# Nanobody variants against 50S ribosomal protein L18

Our target is 50S ribosomal protein L18 from Mesangiospermae: MATGTSHLLRLLLSCRKITAQVTTSTTNTIIAMASSSEQEFAKLCKAKLNRVPRRRNLWDSKIAYRVGEKLGDRLNEVGVCKVEIDVEEEVNRPVHYRKMVKPLFESVEFKGITVIGAEKLDF

Our starting nanobody, numbered sequentially along its chain, is: QLQLVESGGGLVQAGGSLRLSCTASGSTLPNGWFRQGPGKEREFVASIDWSTGKTYYVDSVKGRFTISRDNAKNTLYLQMNSLKSEDTAVYYCAALWDSPYYYSRHWGKGTRVTVSS

This is the structural model for those sequences.
């Protein structure tokens, strides 16, 4: 039994924020989350987007990366080393969103968390 | 243009040791190692957070592999001890490319490690 615990990583996207949540598959309990709406990211989002005033998103791929780093830290704090994504949900996103969120998954991986399904995302 | 140059792979007997190196051209720092064994998916091996120095490892290599860096040489190392046949893989160095608009992950071409029993 290589994996005994199923944890699902989901992204909630809007033009205003990106939120990453990890839940247990058995209870749907949120065990870790991170969002671009947290205070530490708000000023960075505005500074990064000032050069692209026509953009409707308040976050970009660099913010997505930072959100993934925070999520990875929080997963390590609770002892979770593997999460799974819904590959079908992720590949059905518009192409520009898929490219914008890929760095979030990569930063979670760089925190030592296996992201099951991420290898199947082809952008 | 970021280029990542891995070295240090080769053939080694089980129980042996190898040290992999990765040097990046330009200002981007390599920060992680991945590997892909025969017929398997790419998997994370180890990473280091450049700002804090904290290191991360996949469970199967903990206690055997050590990631480290030399800031003066812009070089990332992976010391692999007590090698096992399951460690046989192509090892890839990874770095984050920082552009004005996005991050992207960059890979080296890989260095092959073969562990014979």
């Amino acid at each position: 039994m290589a994996t005994g615990t199923s944890h699902l990583l989901r992204l909630l996207l809007s033009c205003r924020k990106i939120t990453a949540q990890v839940t247990t598959s058995t209870t749907n309990t949120i065990i870790a989350m991170a969002s671009s709406s947290e205070q530490e990211f708000a000023k960075l989002c505005k500074a990064k987007l000032n050069r692209v005033p026509r953009r409707r998103n308040l976050w970009d791929s660099k913010i997505a990366y930072r959100v993934g780093e925070k999520l990875g830290d929080r997963l390590n704090e609770v002892g979770v080393c593997k999460v799974e994504i819904d590959v079908e949900e992720e590949v059905n996103r518009p192409v520009h969103y898929r490219k914008m969120v890929k760095p979030l998954f990569e930063s979670v991986e760089f925190k030592g968390i296996t992201v099951i399904g991420a290898e199947k995302l082809d952008f | 243009q970021l280029q990542l140059v891995e070295s240090g792979g080769g053939l080694v007997q089980a129980g042996g040791s190898l040290r992999l190196s990765c040097t990046a051209s330009g200002s981007t720092l390599p920060n992680g190692w991945f590997r892909q064994g025969p017929g398997k998916e790419r998997e994370f091996v180890a990473s280091i957070d450049w700002s804090t120095g904290k290191t991360y490892y996949v469970d199967s290599v903990k206690g055997r592999f050590t990631i480290s860096r030399d800031n003066a040489k812009n070089t990332l190392y992976l010391q692999m001890n007590s090698l096992k046949s399951e460690d046989t893989a192509v090892y890839y160095c990874a770095a984050l490319w920082d552009s004005p608009y996005y991050y992207s992950r960059h890979w080296g071409k890989g260095t092959r490690v073969t562990v014979s029993s």

Every structure and every effect on binding here is a computational prediction, not a measurement.

## Around target K111 and Y65

Our first step is S47->R, and in terms of predicted binding it is a large setback from the starting design, our first incumbent. Binder S47 rests against target F110 and hydrogen-bonds to its backbone. With arginine, the nanobody cannot be placed reliably on the target. A site this close to the target's backbone probably has no room for a long side chain.

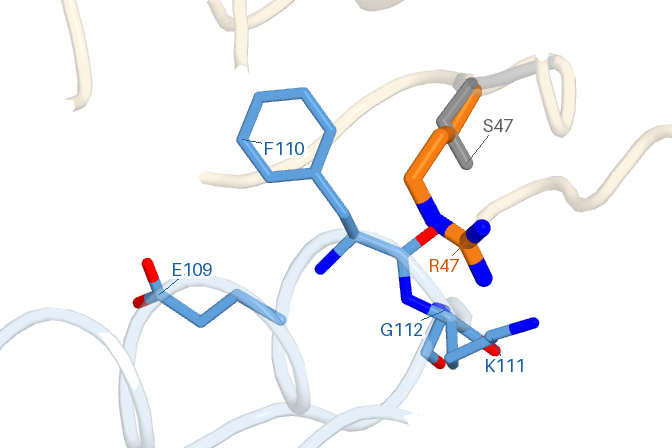
S47->R laid onto the incumbent's pose near target F110 and K111, with the old side chain gray, the new one orange and target residues blue. The close-ups each come from a single predicted structure, whose polar contacts are dashed; only those that persist from model to model count as bonds in the text.

So here's the deal with Y103->W: it is predicted to bind worse. Binder Y103 lies against target K62 and Y65 and hydrogen-bonds to R66. Tryptophan drops the hydroxyl and enlarges the ring system. We get no trustworthy pose to inspect, but the extra bulk is a plausible culprit.

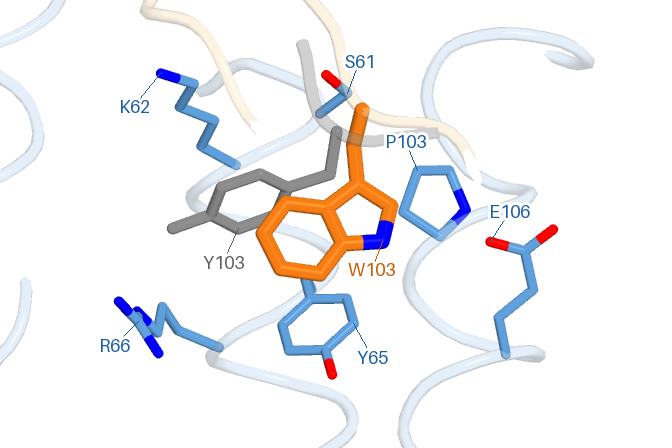
Y103->W laid onto the incumbent's pose, beside target K62, Y65 and R66.

Modelled binding strength for D49->Q seems lower than for the incumbent. Binder D49 forms a salt bridge with target K111, which neutral glutamine cannot do. The lost charge may be the reason, although the variant's placement is too uncertain to confirm that.

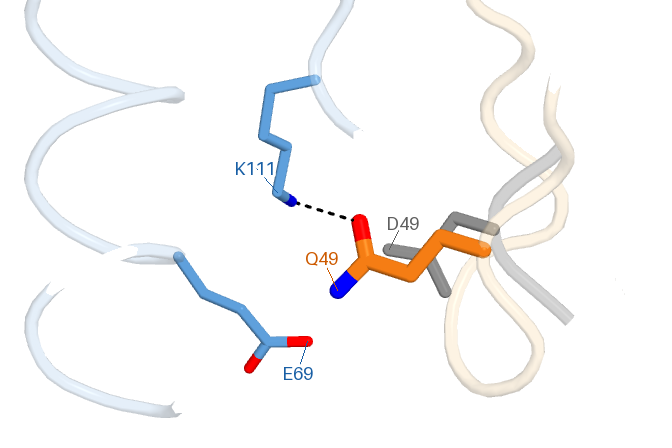
D49->Q with target E69 and K111.

Introduced into the binder, Y56->D gives a predicted affinity that is severely compromised. Binder Y56 leans on target K111, and the variant finds no convincing pose. You might expect aspartate to suit a lysine, but it offers little surface for the lysine's hydrocarbon stem, and its charge may sit badly near target D73.

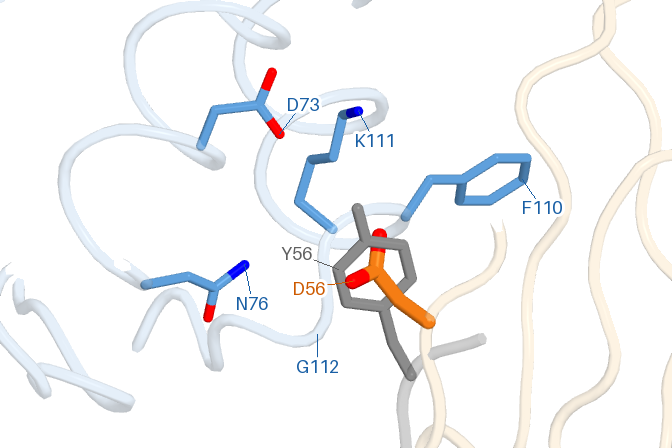
Y56->D with target D73, N76 and K111.

Variant Y103->I behaves, computationally, as an improved binder. Binder residue 103 gives up its hydrogen bond to target R66 but keeps K62 and Y65. It adds packing against target S61 and P103, plus a backbone hydrogen bond to S61, while binder L96 now reaches target F110. A compact, branched side chain seems to settle here better than a ring. We carry I103 forward in our new incumbent.

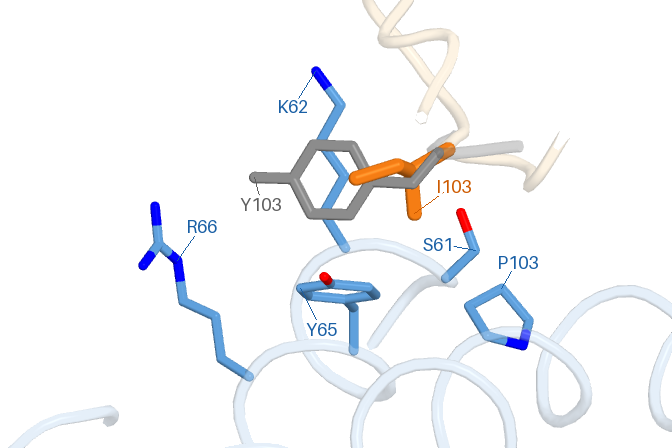
Y103->I among target S61, K62, Y65, R66 and P103.

## Target K62 and the surface around F110

Here D98->W sharply lowers predicted binding. Binder D98 makes a salt bridge with target K62. Tryptophan still touches that lysine but cannot pair with its charge, and binder A94 and L96 both lose contact with target F110. Apparently, covering the lysine is no substitute for matching its charge.

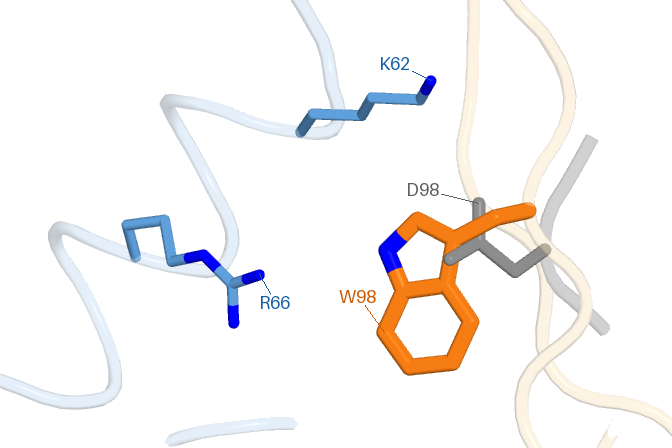
D98->W with target K62 and R66.

In terms of computed binding, R105->I loses ground to the incumbent. Binder R105 forms salt bridges with target E106 and E109, along with a backbone hydrogen bond to E106. Isoleucine preserves the packing against target E106 and F110 but none of those polar links, and binder L96 slips off F110. That suggests arginine's charged tip contributes beyond its stem.

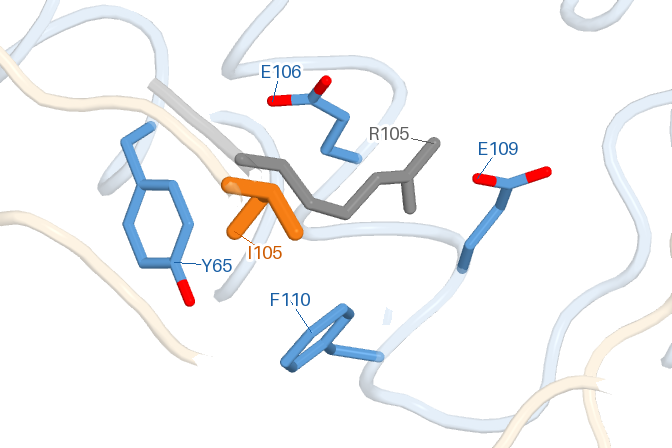
R105->I with target E106, E109 and F110.

Now take Y56->M/R105->N: it is expected to bind far worse. In the incumbent, binder Y56 both touches and hydrogen-bonds to target K111, while binder R105 pairs with the two glutamates. Methionine lacks the hydroxyl, and asparagine is short and neutral. With two substitutions and no dependable pose, we cannot divide the blame.

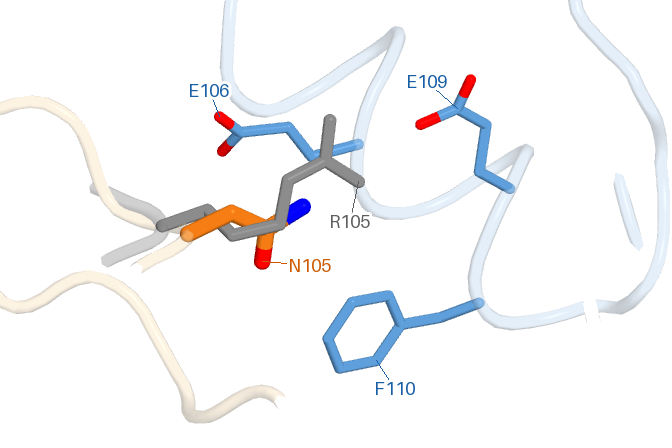
The R105->N substitution with target E106, E109 and F110.

Predicted binding strength for S47->L is far below the incumbent's. Leucine has no hydroxyl to offer the backbone of target F110, and no reliable complex emerges. Both a charged and a greasy replacement have now fared badly at binder position 47, which points to serine's small size, its hydrogen bond, or both.

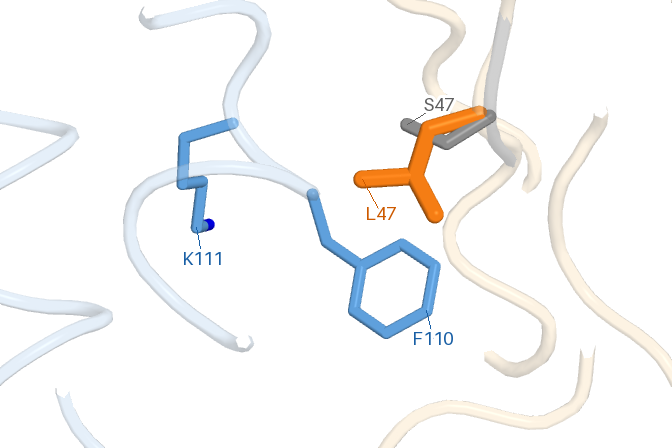
S47->L laid onto the incumbent's pose, beside target F110 and K111.

Put S99->G into the binder, and the modelled affinity drops. The hydrogen bond to target K62 survives, since it uses the binder's backbone, but binder I103 loses touch with target P103. Glycine may loosen the loop, though the contacts at position 99 itself don't explain the result.

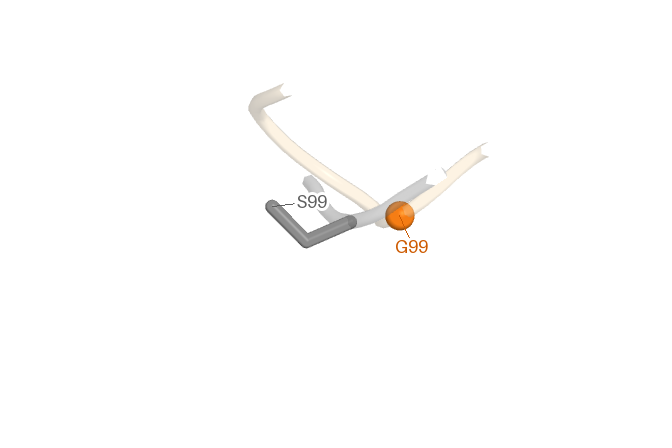
S99->G, with no target residue close enough to be drawn.

Variant N31->M comes out as a better binder in the predictions. Curiously, binder N31 sits against target F110, whereas methionine hardly grazes it. The gains are next door: binder L29 and P30 now meet target Y65, and P30 also meets F110, although binder A94 lets go of that ring. The benefit seems indirect, perhaps from a repositioned loop. M31 joins I103 in the incumbent.

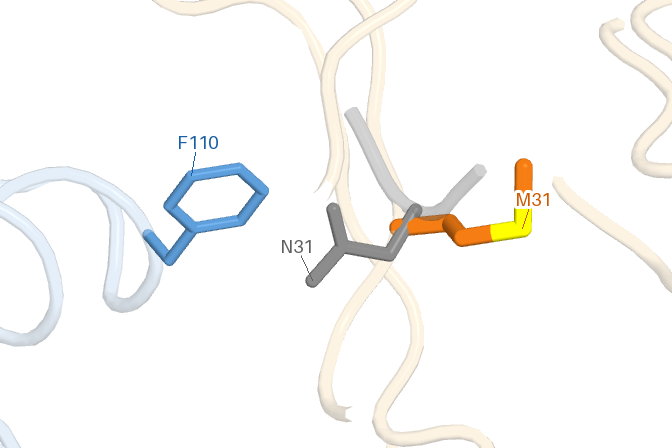
N31->M with target F110.

## Between target Y65, E106 and F110

Here A94->L/R105->H greatly weakens computed binding. Binder L94 reaches target F110, which alanine only brushed. Binder H105 touches target Y65 and hydrogen-bonds to E106, but both salt bridges are gone. The pose also shifts: binder L29 and P30 lose their contacts, while binder M31, E41 and Y101 meet target F110, E119 and R51, respectively. Losing arginine's charge is a likely cost, but this step cannot separate it from the effect of leucine.

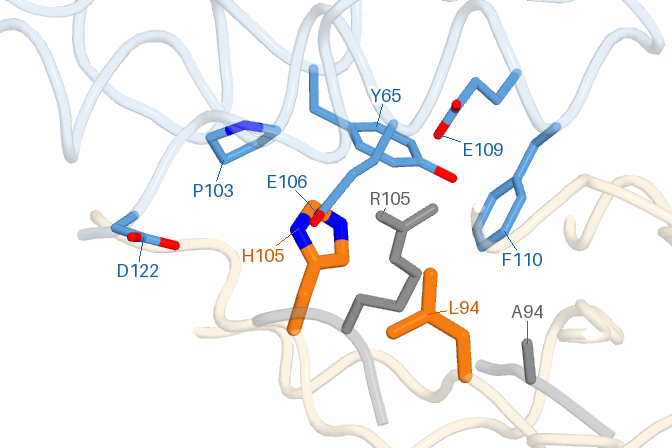
A94->L/R105->H with target Y65, E106, E109 and F110.

In terms of predicted binding, P30->I/L96->F is an improvement over the incumbent. Binder F96 keeps leucine's contacts with target Y65, E106, S107 and F110, and extends to target P103. Binder I30 holds target F110 but gives up Y65. Elsewhere, binder A94 regains F110, and binder I103 trades its backbone hydrogen bond to target S61 for packing. A phenyl ring plausibly fills the space between the target's aromatics better, though neither substitution is tested alone. We carry both forward.

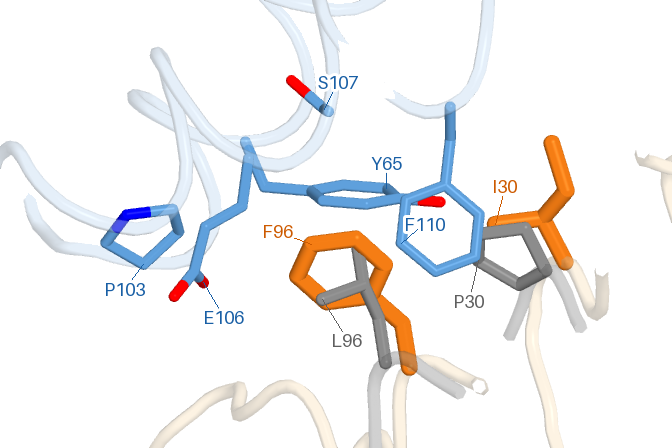
P30->I/L96->F with target Y65, P103, E106, S107 and F110.

Here's the story with R105->E: it is predicted to bind far worse. Glutamate still lies against target E106 and F110, but the salt bridges vanish and a negative charge now sits beside E106. Since the packing partners are unchanged, this is a strong sign that charge matters at binder position 105.

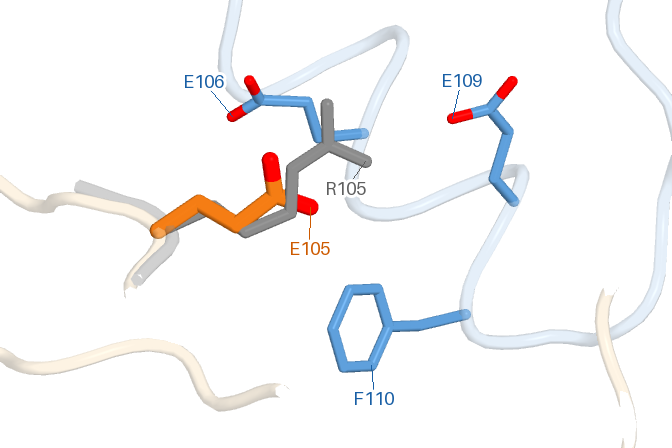
R105->E with target E106, E109 and F110.

## The fringes of target K62, F110 and K111

Modelled binding strength for Y101->D seems level with the incumbent's. Binder residue 101 scarcely reaches target K62 as either tyrosine or aspartate, so even this big chemical change probably has little to act on. We keep the tyrosine.

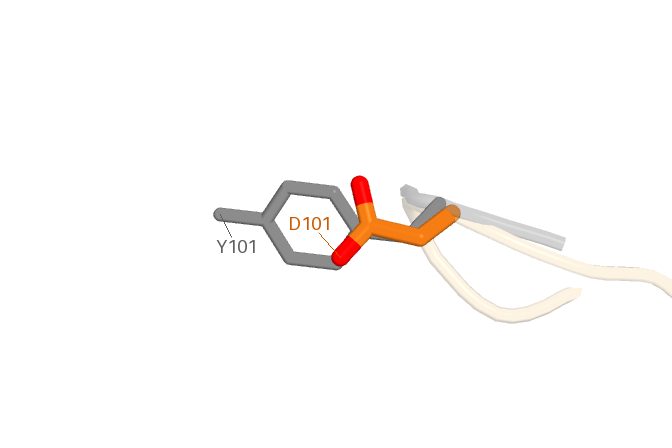
Y101->D, with no target residue near enough to appear.

Introduced into the binder, A95->K leaves the expected affinity about the same. Neither residue has much contact with target F110. Binder I103 recovers its backbone hydrogen bond to target S61, while binder F96 loses target P103, and those changes may offset each other. The incumbent stays.

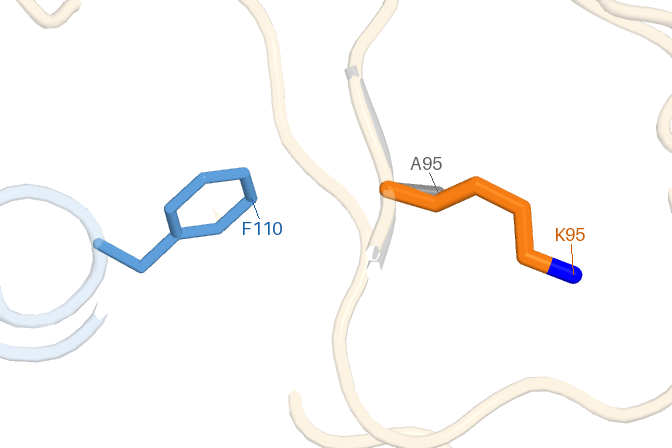
A95->K with target F110.

Variant G32->L/S99->D is modelled as a badly compromised binder. Binder G32 only skims target F110, and binder S99 hydrogen-bonds through its backbone to target K62. Leucine might crowd a spot that suits glycine, or aspartate might disturb the loop beside binder D98. Without a credible pose or either single variant, we cannot say which.

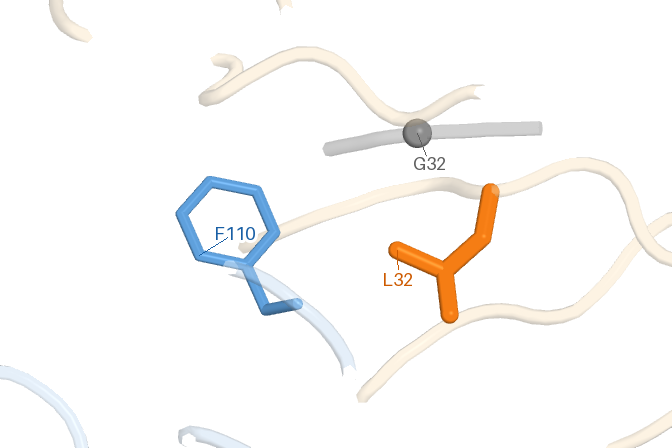
The G32->L substitution with target F110.

Here Y56->K keeps predicted binding steady. In this incumbent, binder Y56 hydrogen-bonds to target D73 and K111. Lysine bonds to target N76 instead and still lies along K111, despite their like charges. Set against the aspartate result, this suggests that a long side chain with a hydrogen-bond donor can stand in for tyrosine. We retain Y56.

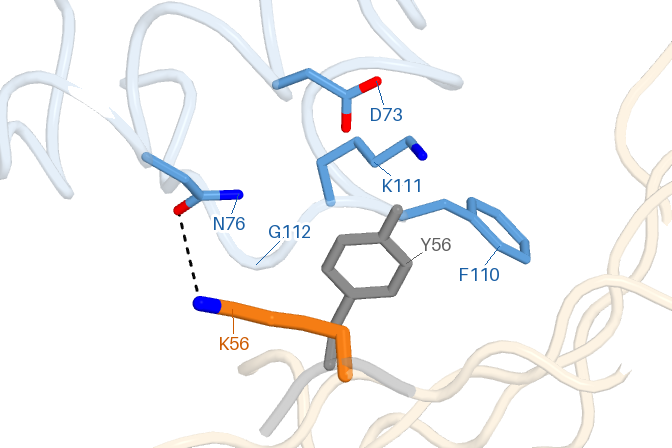
Y56->K with target D73, N76 and K111.

## The whole interface

The best design overall is P30->I/N31->M/L96->F/Y103->I. It is predicted to bind far better than the start, and its interface is modelled with confidence.

Its sequence is: QLQLVESGGGLVQAGGSLRLSCTASGSTLIMGWFRQGPGKEREFVASIDWSTGKTYYVDSVKGRFTISRDNAKNTLYLQMNSLKSEDTAVYYCAAFWDSPYYISRHWGKGTRVTVSS

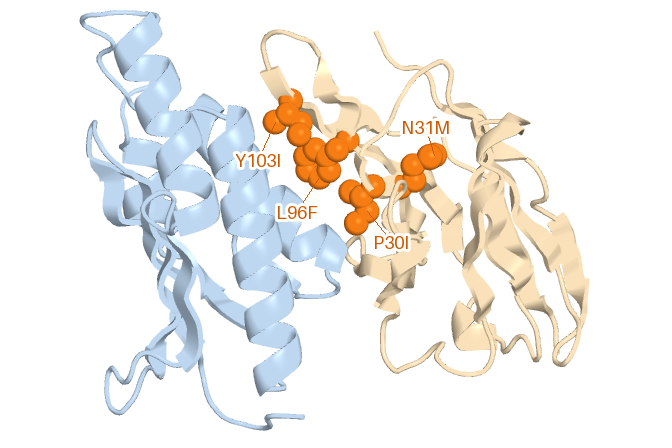
The whole final complex, with the target pale blue, the binder pale orange and the side chains of P30->I/N31->M/L96->F/Y103->I as orange spheres.

So what does this target want? The predictions favor hydrophobic cover for target F110 and Y65. Binder F96 spans both, binder I30, F34, F44 and A94 gather around F110, and binder L29 meets Y65. At binder position 103, they prefer compact isoleucine to tyrosine or tryptophan. At position 31 they prefer methionine to asparagine, apparently for its effect on its neighbours.

Around that core, they favor matched polar partners: binder R105 for target E106 and E109, binder D98 for target K62, and small binder S47 for the backbone of target F110. Beside target K111, binder position 56 accepts tyrosine or lysine. Binder D49 outranks glutamine in the starting design, but in the final one it lacks its salt bridge and sits near the like-charged target E69, so that preference is less secure.

On the binder, the predictions argue against bulk at 47, aspartate at 56, tryptophan at 98, glycine at 99, and giving up the positive charge at 105, especially for a negative one.